# Minibinder variants against a Candidatus Micrarchaeota tRNA-binding domain

The target was a tRNA-binding domain-containing protein from Candidatus Micrarchaeota.

Target sequence: MATLEDFQKLDLRVGKVIDVQDADTKKPMYVLKIDFGELGIKQAIAGIKPFYTEEEILNKKFIFVVNIEPKKIANVLSECMILAASFNDKEKVVILQPEKDIEIGSKVS

Starting binder sequence: EEEELSKEQLKWLIEVVEDFLDWIDDMMAEGGGDDEDWKAYKEWMKEVAELAREFLKKLKKALKS

Co-folded model of the target and the binder:
């Protein structure tokens, strides 16, 4: 690890979504399970359900932040957060995906 | 050695983190009133945003050097 330890950073990893379920929440959210290879499988609550179907995200690779404190939401311990971007004030939400340059399961940051 | 990330990679990562913060801000601005699960999610996103802002600050410094 680099000596960037004296500042907080985001640990960004490529993960493959291996399960998608509806969260038991009033707001439309998913419970995702993500395979990060050697880091293992983590779960996440994600507010992307209004923008993406299960089919559009299942078995696909995305970028996640993995060094955050887990939070219990709707009786699910959410352990990582998917990276998304909003365009034109939420008209479009894009989930960030890796290019060839970023190896699966490796650190981005 | 000194370029774990190239200037191109730093610029890209800065943009990614800035876009991520914009997403968080949009989600934080959504109403949900008294929904406890939504409030917990927003609190969590706020914590992540604080971490992301500190990271962004460091990325911008790295780009200048």
């Amino acid at each position: 690890m680099a000596t960037l330890e004296d500042f907080q950073k985001l640990d960004l990893r490529v993960g493959k979504v291996i399960d998608v379920q509806d969260a038991d929440t009033k707001k439309p959210m998913y419970v995702l399970k993500i395979d990060f290879g050697e880091l293992g499988i983590k779960q996440a609550i994600a507010g992307i359900k209004p923008f993406y179907t299960e089919e559009e995200i299942l078995n696909k690779k995305f970028i996640f932040v993995v060094n955050i404190e887990p939070k219990k939401i709707a009786n699910v311990l959410s352990e990582c957060m998917i990276l998304a971007a909003s365009f034109n004030d939420k008209e479009k939400v894009v989930i960030l995906q890796p290019e060839k340059d970023i190896e699966i399961g490796s650190k981005v940051s | 050695e000194e370029e774990e990330l190239s200037k191109e990679q730093l610029k890209w990562l800065i943009e990614v983190v800035e876009d991520f913060l914009d997403w968080i801000d949009d989600m934080m601005a959504e109403g949900g009133g008294d929904d406890e699960d939504w409030k917990a999610y927003k609190e969590w996103m706020k914590e992540v945003a604080e971490l992301a802002r500190e990271f962004l600050k460091k990325l911008k410094k790295a780009l200048k050097s």

All structures and effects on binding were computational predictions, and none was measured.

Variant 1. For p.Glu4Met + p.Asp19Asn + p.Asp26Ala + p.Glu43Ile, the predicted strength of binding persisted. Binder Asn19 lay against target Ala85 as the aspartate had, while Met4 lost a marginal contact with target Ala2. Ala26 exchanged a hydrogen bond to target Ser86 for contact with target Lys90, and Ile43 gave up a salt bridge to target Lys71. Neither polar interaction appeared essential, although the edits could have offset one another. The starting design remained the incumbent.

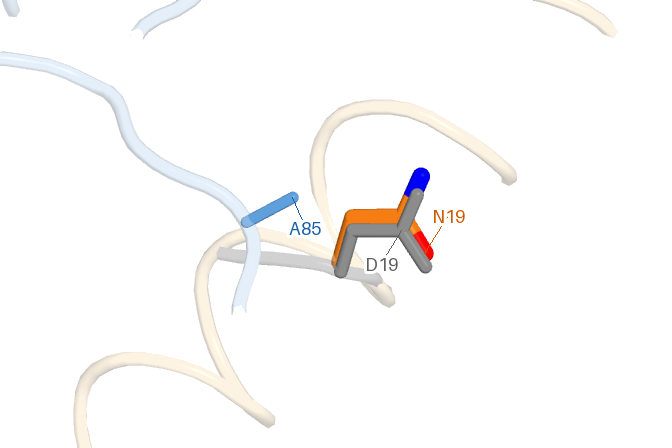
Binder edit p.Asp19Asn is shown beside target Ala85, with the old side chain in gray, the new one in orange and target residues in blue. Only one of the repeated predictions is pictured each time, with dashes for its possible hydrogen bonds; a bond that most other predictions lack is treated as absent in the text.

Variant 2. The p.Trp23Ile variant behaved in the predictions as a compromised binder and was discarded. In helix 1, isoleucine kept the tryptophan's contacts with target Ala84, Ala85 and Val93 and added Ser86, and binder Trp12 reached target Ile63. In helix 2, however, binder Leu51 and Ala52 lost target Leu10, and binder Phe55 lost target Phe7. The broad indole ring may have been needed to seat both helices in a way that a smaller, branched side chain could not.

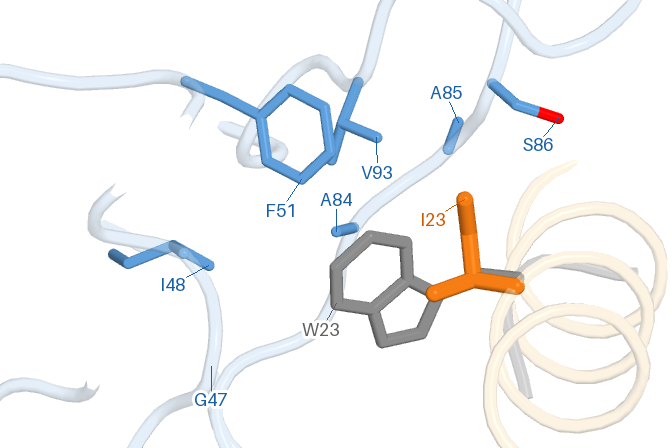
Binder edit p.Trp23Ile is shown with target Gly47, Ile48, Phe51, Ala84, Ala85, Ser86 and Val93.

Variant 3. The p.Asp19Asn + p.Asp35Ser + p.Ala40Gly + p.Glu43Leu variant showed greatly reduced predicted binding and was dropped. It could not be placed reliably on the target, so its contacts were unknown. In the incumbent, binder Asp19 met target Ala85, Asp35 met target Lys26, Ala40 skirted target Lys71 to Ile73, and Glu43 paired with target Lys71. Variant 1 had tolerated Asn19 and the loss of that salt bridge. Suspicion therefore fell more on the lost loop charge at position 35 or a helix-weakening glycine at 40, though neither was isolated.

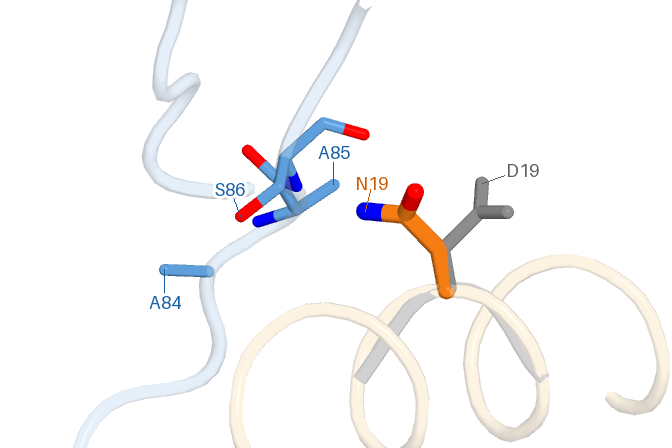
Binder edit p.Asp19Asn is shown near target Ala84, Ala85 and Ser86, with the variant laid onto the earlier design's pose.

Variant 4. For this binder, p.Asp26Lys was predicted to be binding-neutral, and the incumbent stood. The lysine only grazed target Ser86, to which the aspartate had been hydrogen-bonded, while binder Asp35 gained a hydrogen bond to the backbone of target Lys27. Together with the alanine in variant 1, this charge reversal suggested that helix 1 did not depend on an acid at position 26.

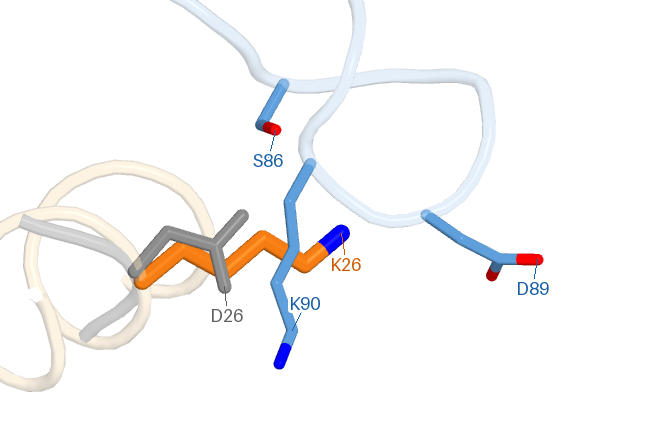
Binder edit p.Asp26Lys is shown with target Ser86, Asp89 and Lys90.

Variant 5. The p.Lys58Arg variant was expected to leave the binder about as able to bind the target, and it was not retained. Binder Lys58, late in helix 2, had rested against target Phe7, whereas arginine kept the positive charge but found no lasting partner. The Phe7 contact probably contributed little.

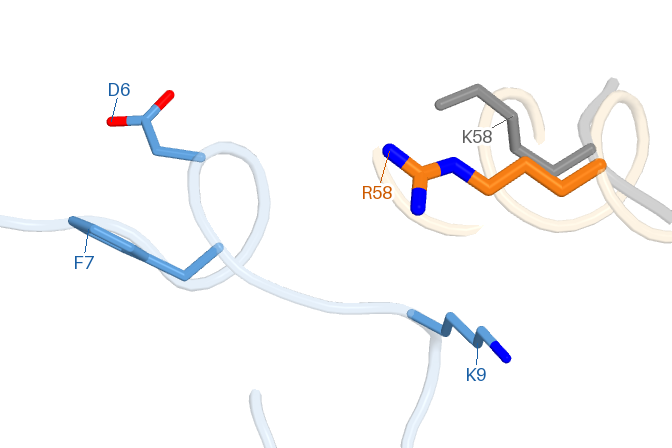
Binder edit p.Lys58Arg is shown with target Asp6, Phe7 and Lys9.

Variant 6. The edit p.Phe55Tyr was made, and the computed outcome for binding was an improvement. In helix 2, the tyrosine kept the phenylalanine's contacts with target Lys9 and Leu10 but no longer met Phe7. A ring with a polar tip may suit a site shared by a leucine and a charged lysine. No new hydrogen bond appeared, however, so the contacts did not establish the cause. This variant became the incumbent.

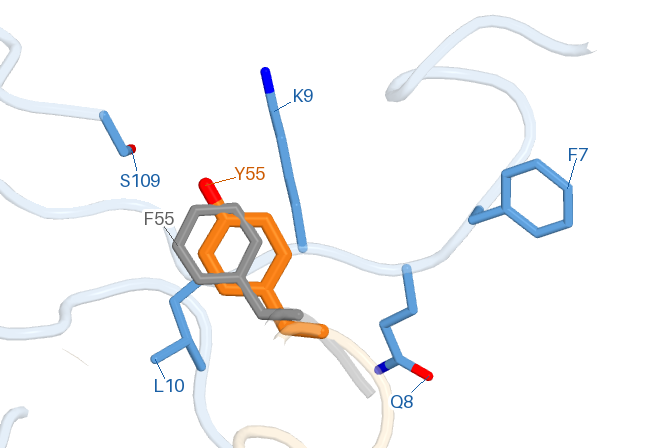
Binder edit p.Phe55Tyr is shown with target Phe7, Gln8, Lys9, Leu10 and Ser109.

Variant 7. With p.Met27Gln, the modelled strength of binding held roughly steady, and methionine was kept. Binder Met27 in helix 1 had lain against target Gly47, which the more polar glutamine only brushed. Binder Tyr41 also lost its close packing with Gly47. A snug nonpolar fit over this glycine thus seemed dispensable.

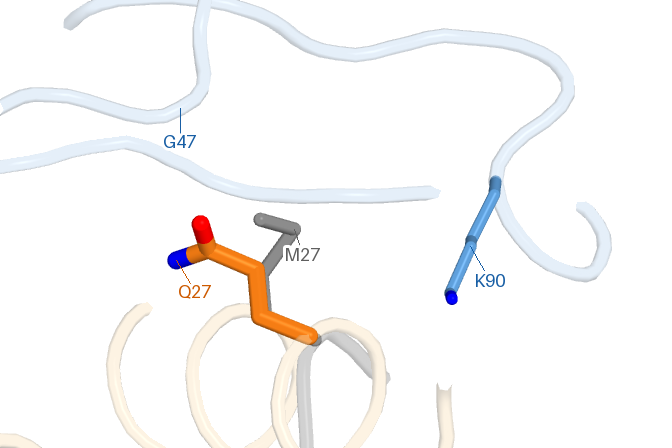
Binder edit p.Met27Gln is shown with target Gly47 and Lys90.

Variant 8. The p.Glu1Ser variant behaved as an improved binder in the predictions and replaced the incumbent. Neither glutamate nor serine at the binder's N-terminus made a persistent contact with the target, and the only other difference was that binder Tyr41 lost packing against target Gly47. The edit removed a negative charge from a very acidic tail, but the contacts did not explain the gain.

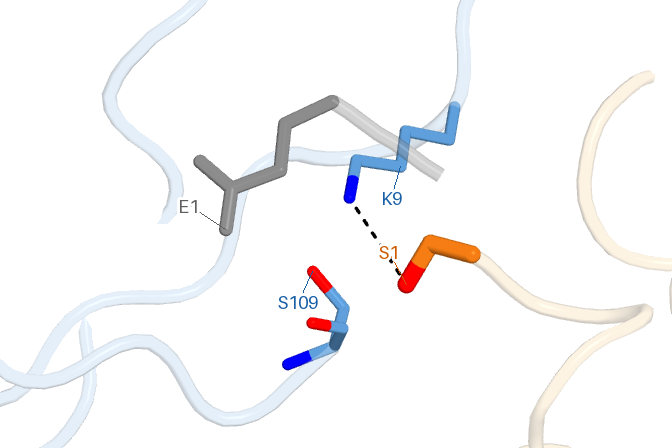
Binder edit p.Glu1Ser is shown with target Lys9 and Ser109, with the old binder laid onto the new pose.

Variant 9. The p.Glu54Arg variant showed essentially unchanged predicted binding and was not adopted. Binder Glu54 in helix 2 had no regular partner, and the longer arginine came only into glancing contact with target Gln8. Elsewhere, binder Leu13 lost target Ser109. Reversing this charge offered no evident benefit on its own.

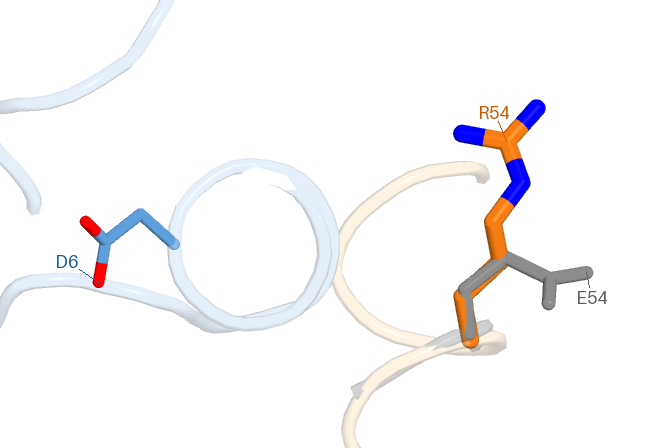
Binder edit p.Glu54Arg is shown with target Asp6.

Variant 10. For this binder, p.Asp22Gly + p.Trp44His + p.Leu51Met + p.Glu54Arg was predicted to help binding, and all four edits passed into the incumbent. Binder His44 kept the tryptophan's contacts with target Ile68, Lys71, Ile73, Ser78 and Met81. It gave up target Cys80 and a hydrogen bond to the backbone of target Glu69, but formed one to Ser78. Binder Met51 retained target Leu10 and exchanged Gln8 for Asn67 and Ile68, while binder Arg54 now hydrogen-bonded to Gln8. Gly22, like the aspartate before it, scarcely reached target Ser86.

Elsewhere, binder Phe20 gained target Leu10, binder Trp23 gained target Lys90, and binder Glu2 came near the like-charged target Glu5. A smaller polar ring at 44 and a flexible methionine at 51 may have let helix 2 settle more favorably, but no single edit could be credited.

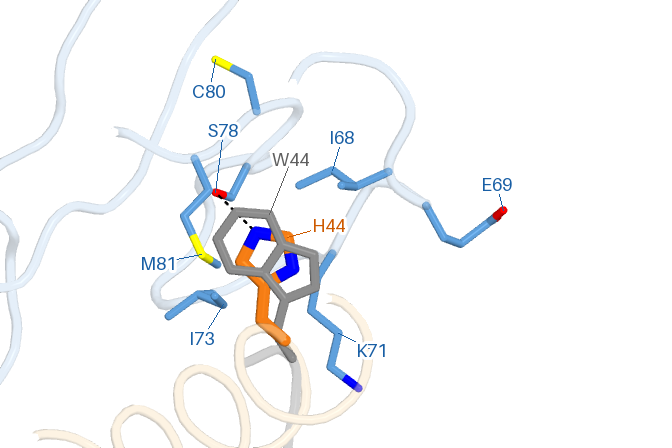
Binder edit p.Trp44His is shown with target Ile68, Glu69, Lys71, Ile73, Ser78, Cys80 and Met81.

Variant 11. The p.Arg54Thr variant was predicted to leave the binder just as able to bind, and arginine stayed. The short threonine lost the hydrogen bond to target Gln8 and remained at the fringe of that residue. Binder Glu47 gained a salt bridge with target Lys71, and binder Trp23 lost target Lys90. The Gln8 bond was apparently either minor or replaceable.

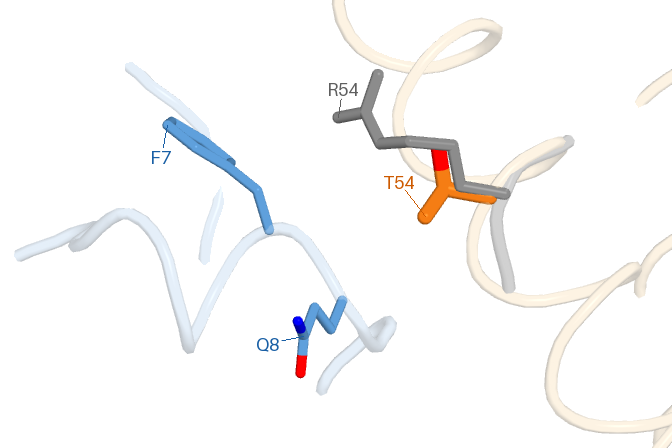
Binder edit p.Arg54Thr is shown with target Phe7 and Gln8.

Variant 12. The edit p.Ser6Thr was introduced, and the modelled outcome for binding was no appreciable change. Neither small hydroxyl side chain, in the binder loop before helix 1, engaged the target consistently. Binder Met51 picked up target Gln8, and binder Glu2 moved away from target Glu5, to no net effect. The incumbent was retained.

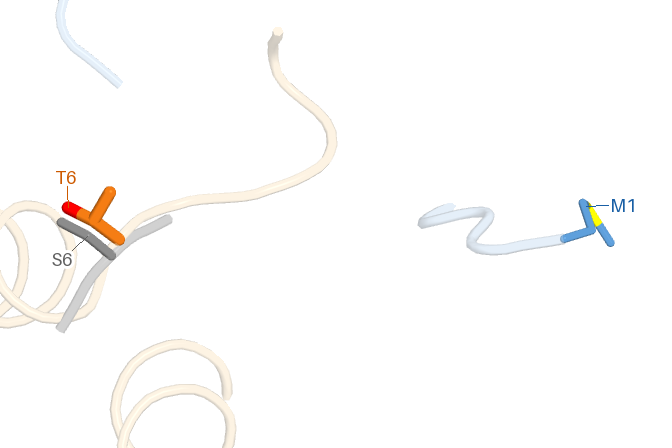
Binder edit p.Ser6Thr is shown with target Met1.

Variant 13. For p.Glu2Arg, the expected strength of binding stayed about level, and the edit was set aside. It removed the like-charge approach between binder Glu2 and target Glu5, but arginine formed no stable contact in its place. Binder Phe20 also lost target Leu10. Any repulsion at this probably mobile terminus seemed to cost little.

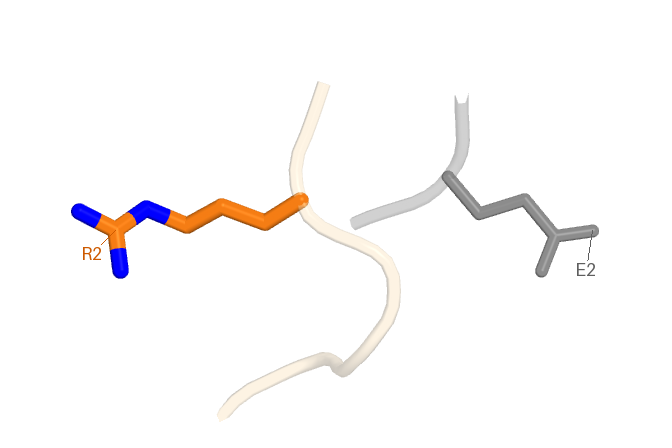
Binder edit p.Glu2Arg is shown with the old binder laid onto the new pose and no target residue close enough to be drawn.

Variant 14. The p.Glu2Leu + p.Met27Val + p.Gly31Pro + p.Glu43Gln variant behaved computationally as a severely compromised binder and was rejected. No dependable bound arrangement emerged. In the incumbent, binder Glu2 lay near target Glu5, Met27 met target Gly47 and Lys90, and Glu43 met target Lys71. Gly31, in the loop between the helices, made a backbone hydrogen bond to target Lys27. Positions 2, 27 and 43 had each accepted other residues, which made the rigid proline a plausible cause, as it restricts the backbone and lacks an amide hydrogen. Valine, a poor helix former, could also have contributed.

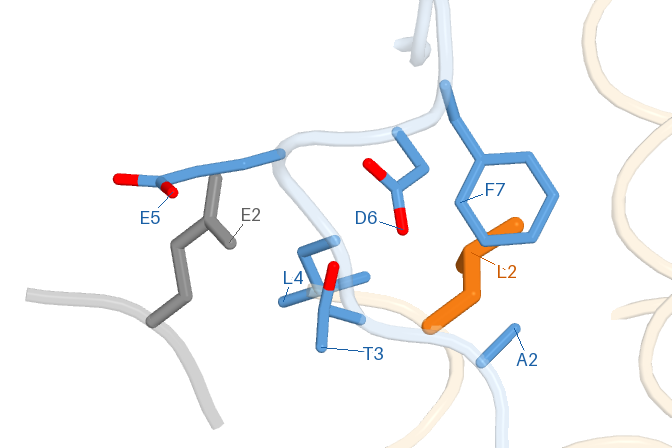
Binder edit p.Glu2Leu is shown near target Ala2 to Phe7, with the variant laid onto the earlier design's pose.

Variant 15. The p.Arg54Leu variant showed about the same computed binding, leaving the incumbent in place. Leucine could not hydrogen-bond to target Gln8 and only skimmed target Phe7. As in variant 11, binder Glu47 formed a salt bridge with target Lys71, and here binder Glu2 also left the vicinity of target Glu5. Position 54 had thus accommodated charged, polar and nonpolar side chains.

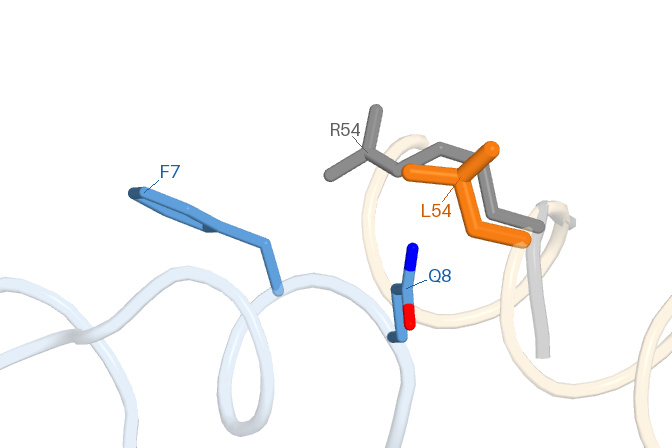
Binder edit p.Arg54Leu is shown with target Phe7 and Gln8.

Variant 16. For this binder, p.Val16Asp + p.Asp26Glu + p.Gly32Leu + p.Arg54His was predicted to hinder binding severely, and it was not carried forward. Binder Asp16 still met target Leu96, but placed a charge where valine had offered a nonpolar surface. Glu26 kept a hydrogen bond to target Ser86 and contact with Lys90, without the aspartate's closeness to target Asp89. Leu32 pressed against target Lys27, which glycine had hardly reached, and His54 lost the bond to target Gln8.

Binder Trp12 and Phe20 lost target Val108 and Leu10, respectively, and binder Glu2 left target Glu5. Since positions 26 and 54 had been permissive, the charge at 16 or the loss of a loop glycine was the likelier cause, though the edits were not separated.

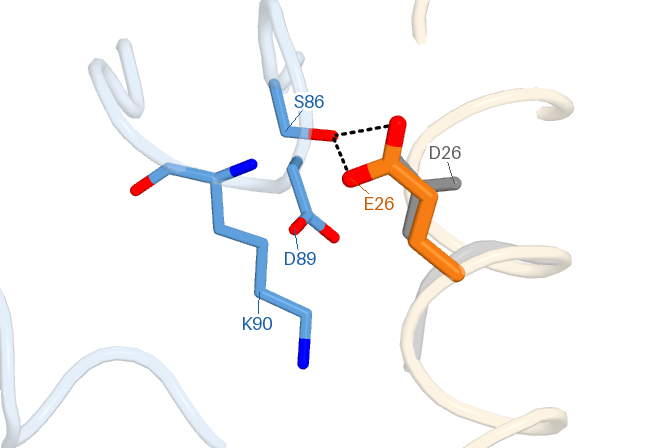
Binder edit p.Asp26Glu is shown with target Ser86, Asp89 and Lys90.

The best design overall was variant 10, which carried p.Glu1Ser + p.Asp22Gly + p.Trp44His + p.Leu51Met + p.Glu54Arg + p.Phe55Tyr. It was predicted to bind far better than the starting design, with a confidently modelled interface.

Final binder sequence: SEEELSKEQLKWLIEVVEDFLGWIDDMMAEGGGDDEDWKAYKEHMKEVAEMARRYLKKLKKALKS

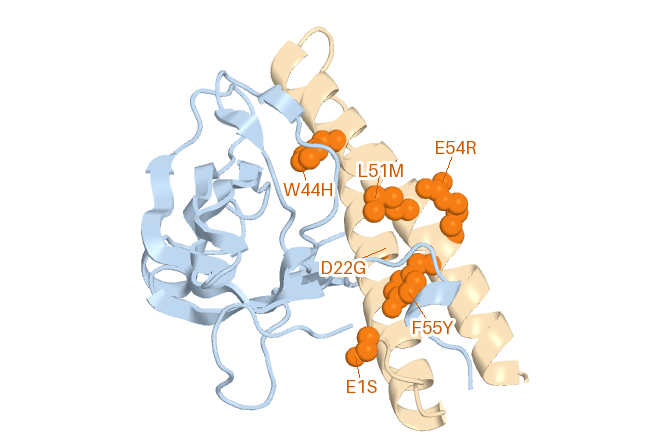
The whole final complex is shown with the target in pale blue, the binder in pale orange and the side chains that differ from the start as orange spheres.

Overall, the predictions favored a largely nonpolar interface carried by both binder helices. In helix 1, they favored a large aromatic at position 23, against target Ile48, Phe51, Ala84, Ala85 and Val93. Binder Val16 lay beside it against target Leu96, and binder Phe20 against target Leu10, Val65, Met81 and Leu83. In helix 2, binder Trp38, Tyr41, Met45 and Val48, none of them varied, covered target Met29, Ile45, Ile68, Ile73 and Met81. Tyrosine was preferred to phenylalanine at 55, by target Lys9 and Leu10. Histidine at 44, bonded to target Ser78, and methionine at 51 were favored as part of a combined change. Serine was preferred at position 1 for reasons that remained unclear, while positions 26, 54 and 58 tolerated the loss of their side-chain contacts.

The predictions disfavored replacing binder Trp23 with the smaller isoleucine. On weaker evidence from combined edits, they also argued against a charge at 16, a glycine at 40, removal of Asp35, and proline or bulky residues in place of the loop glycines at 31 and 32, next to target Lys27.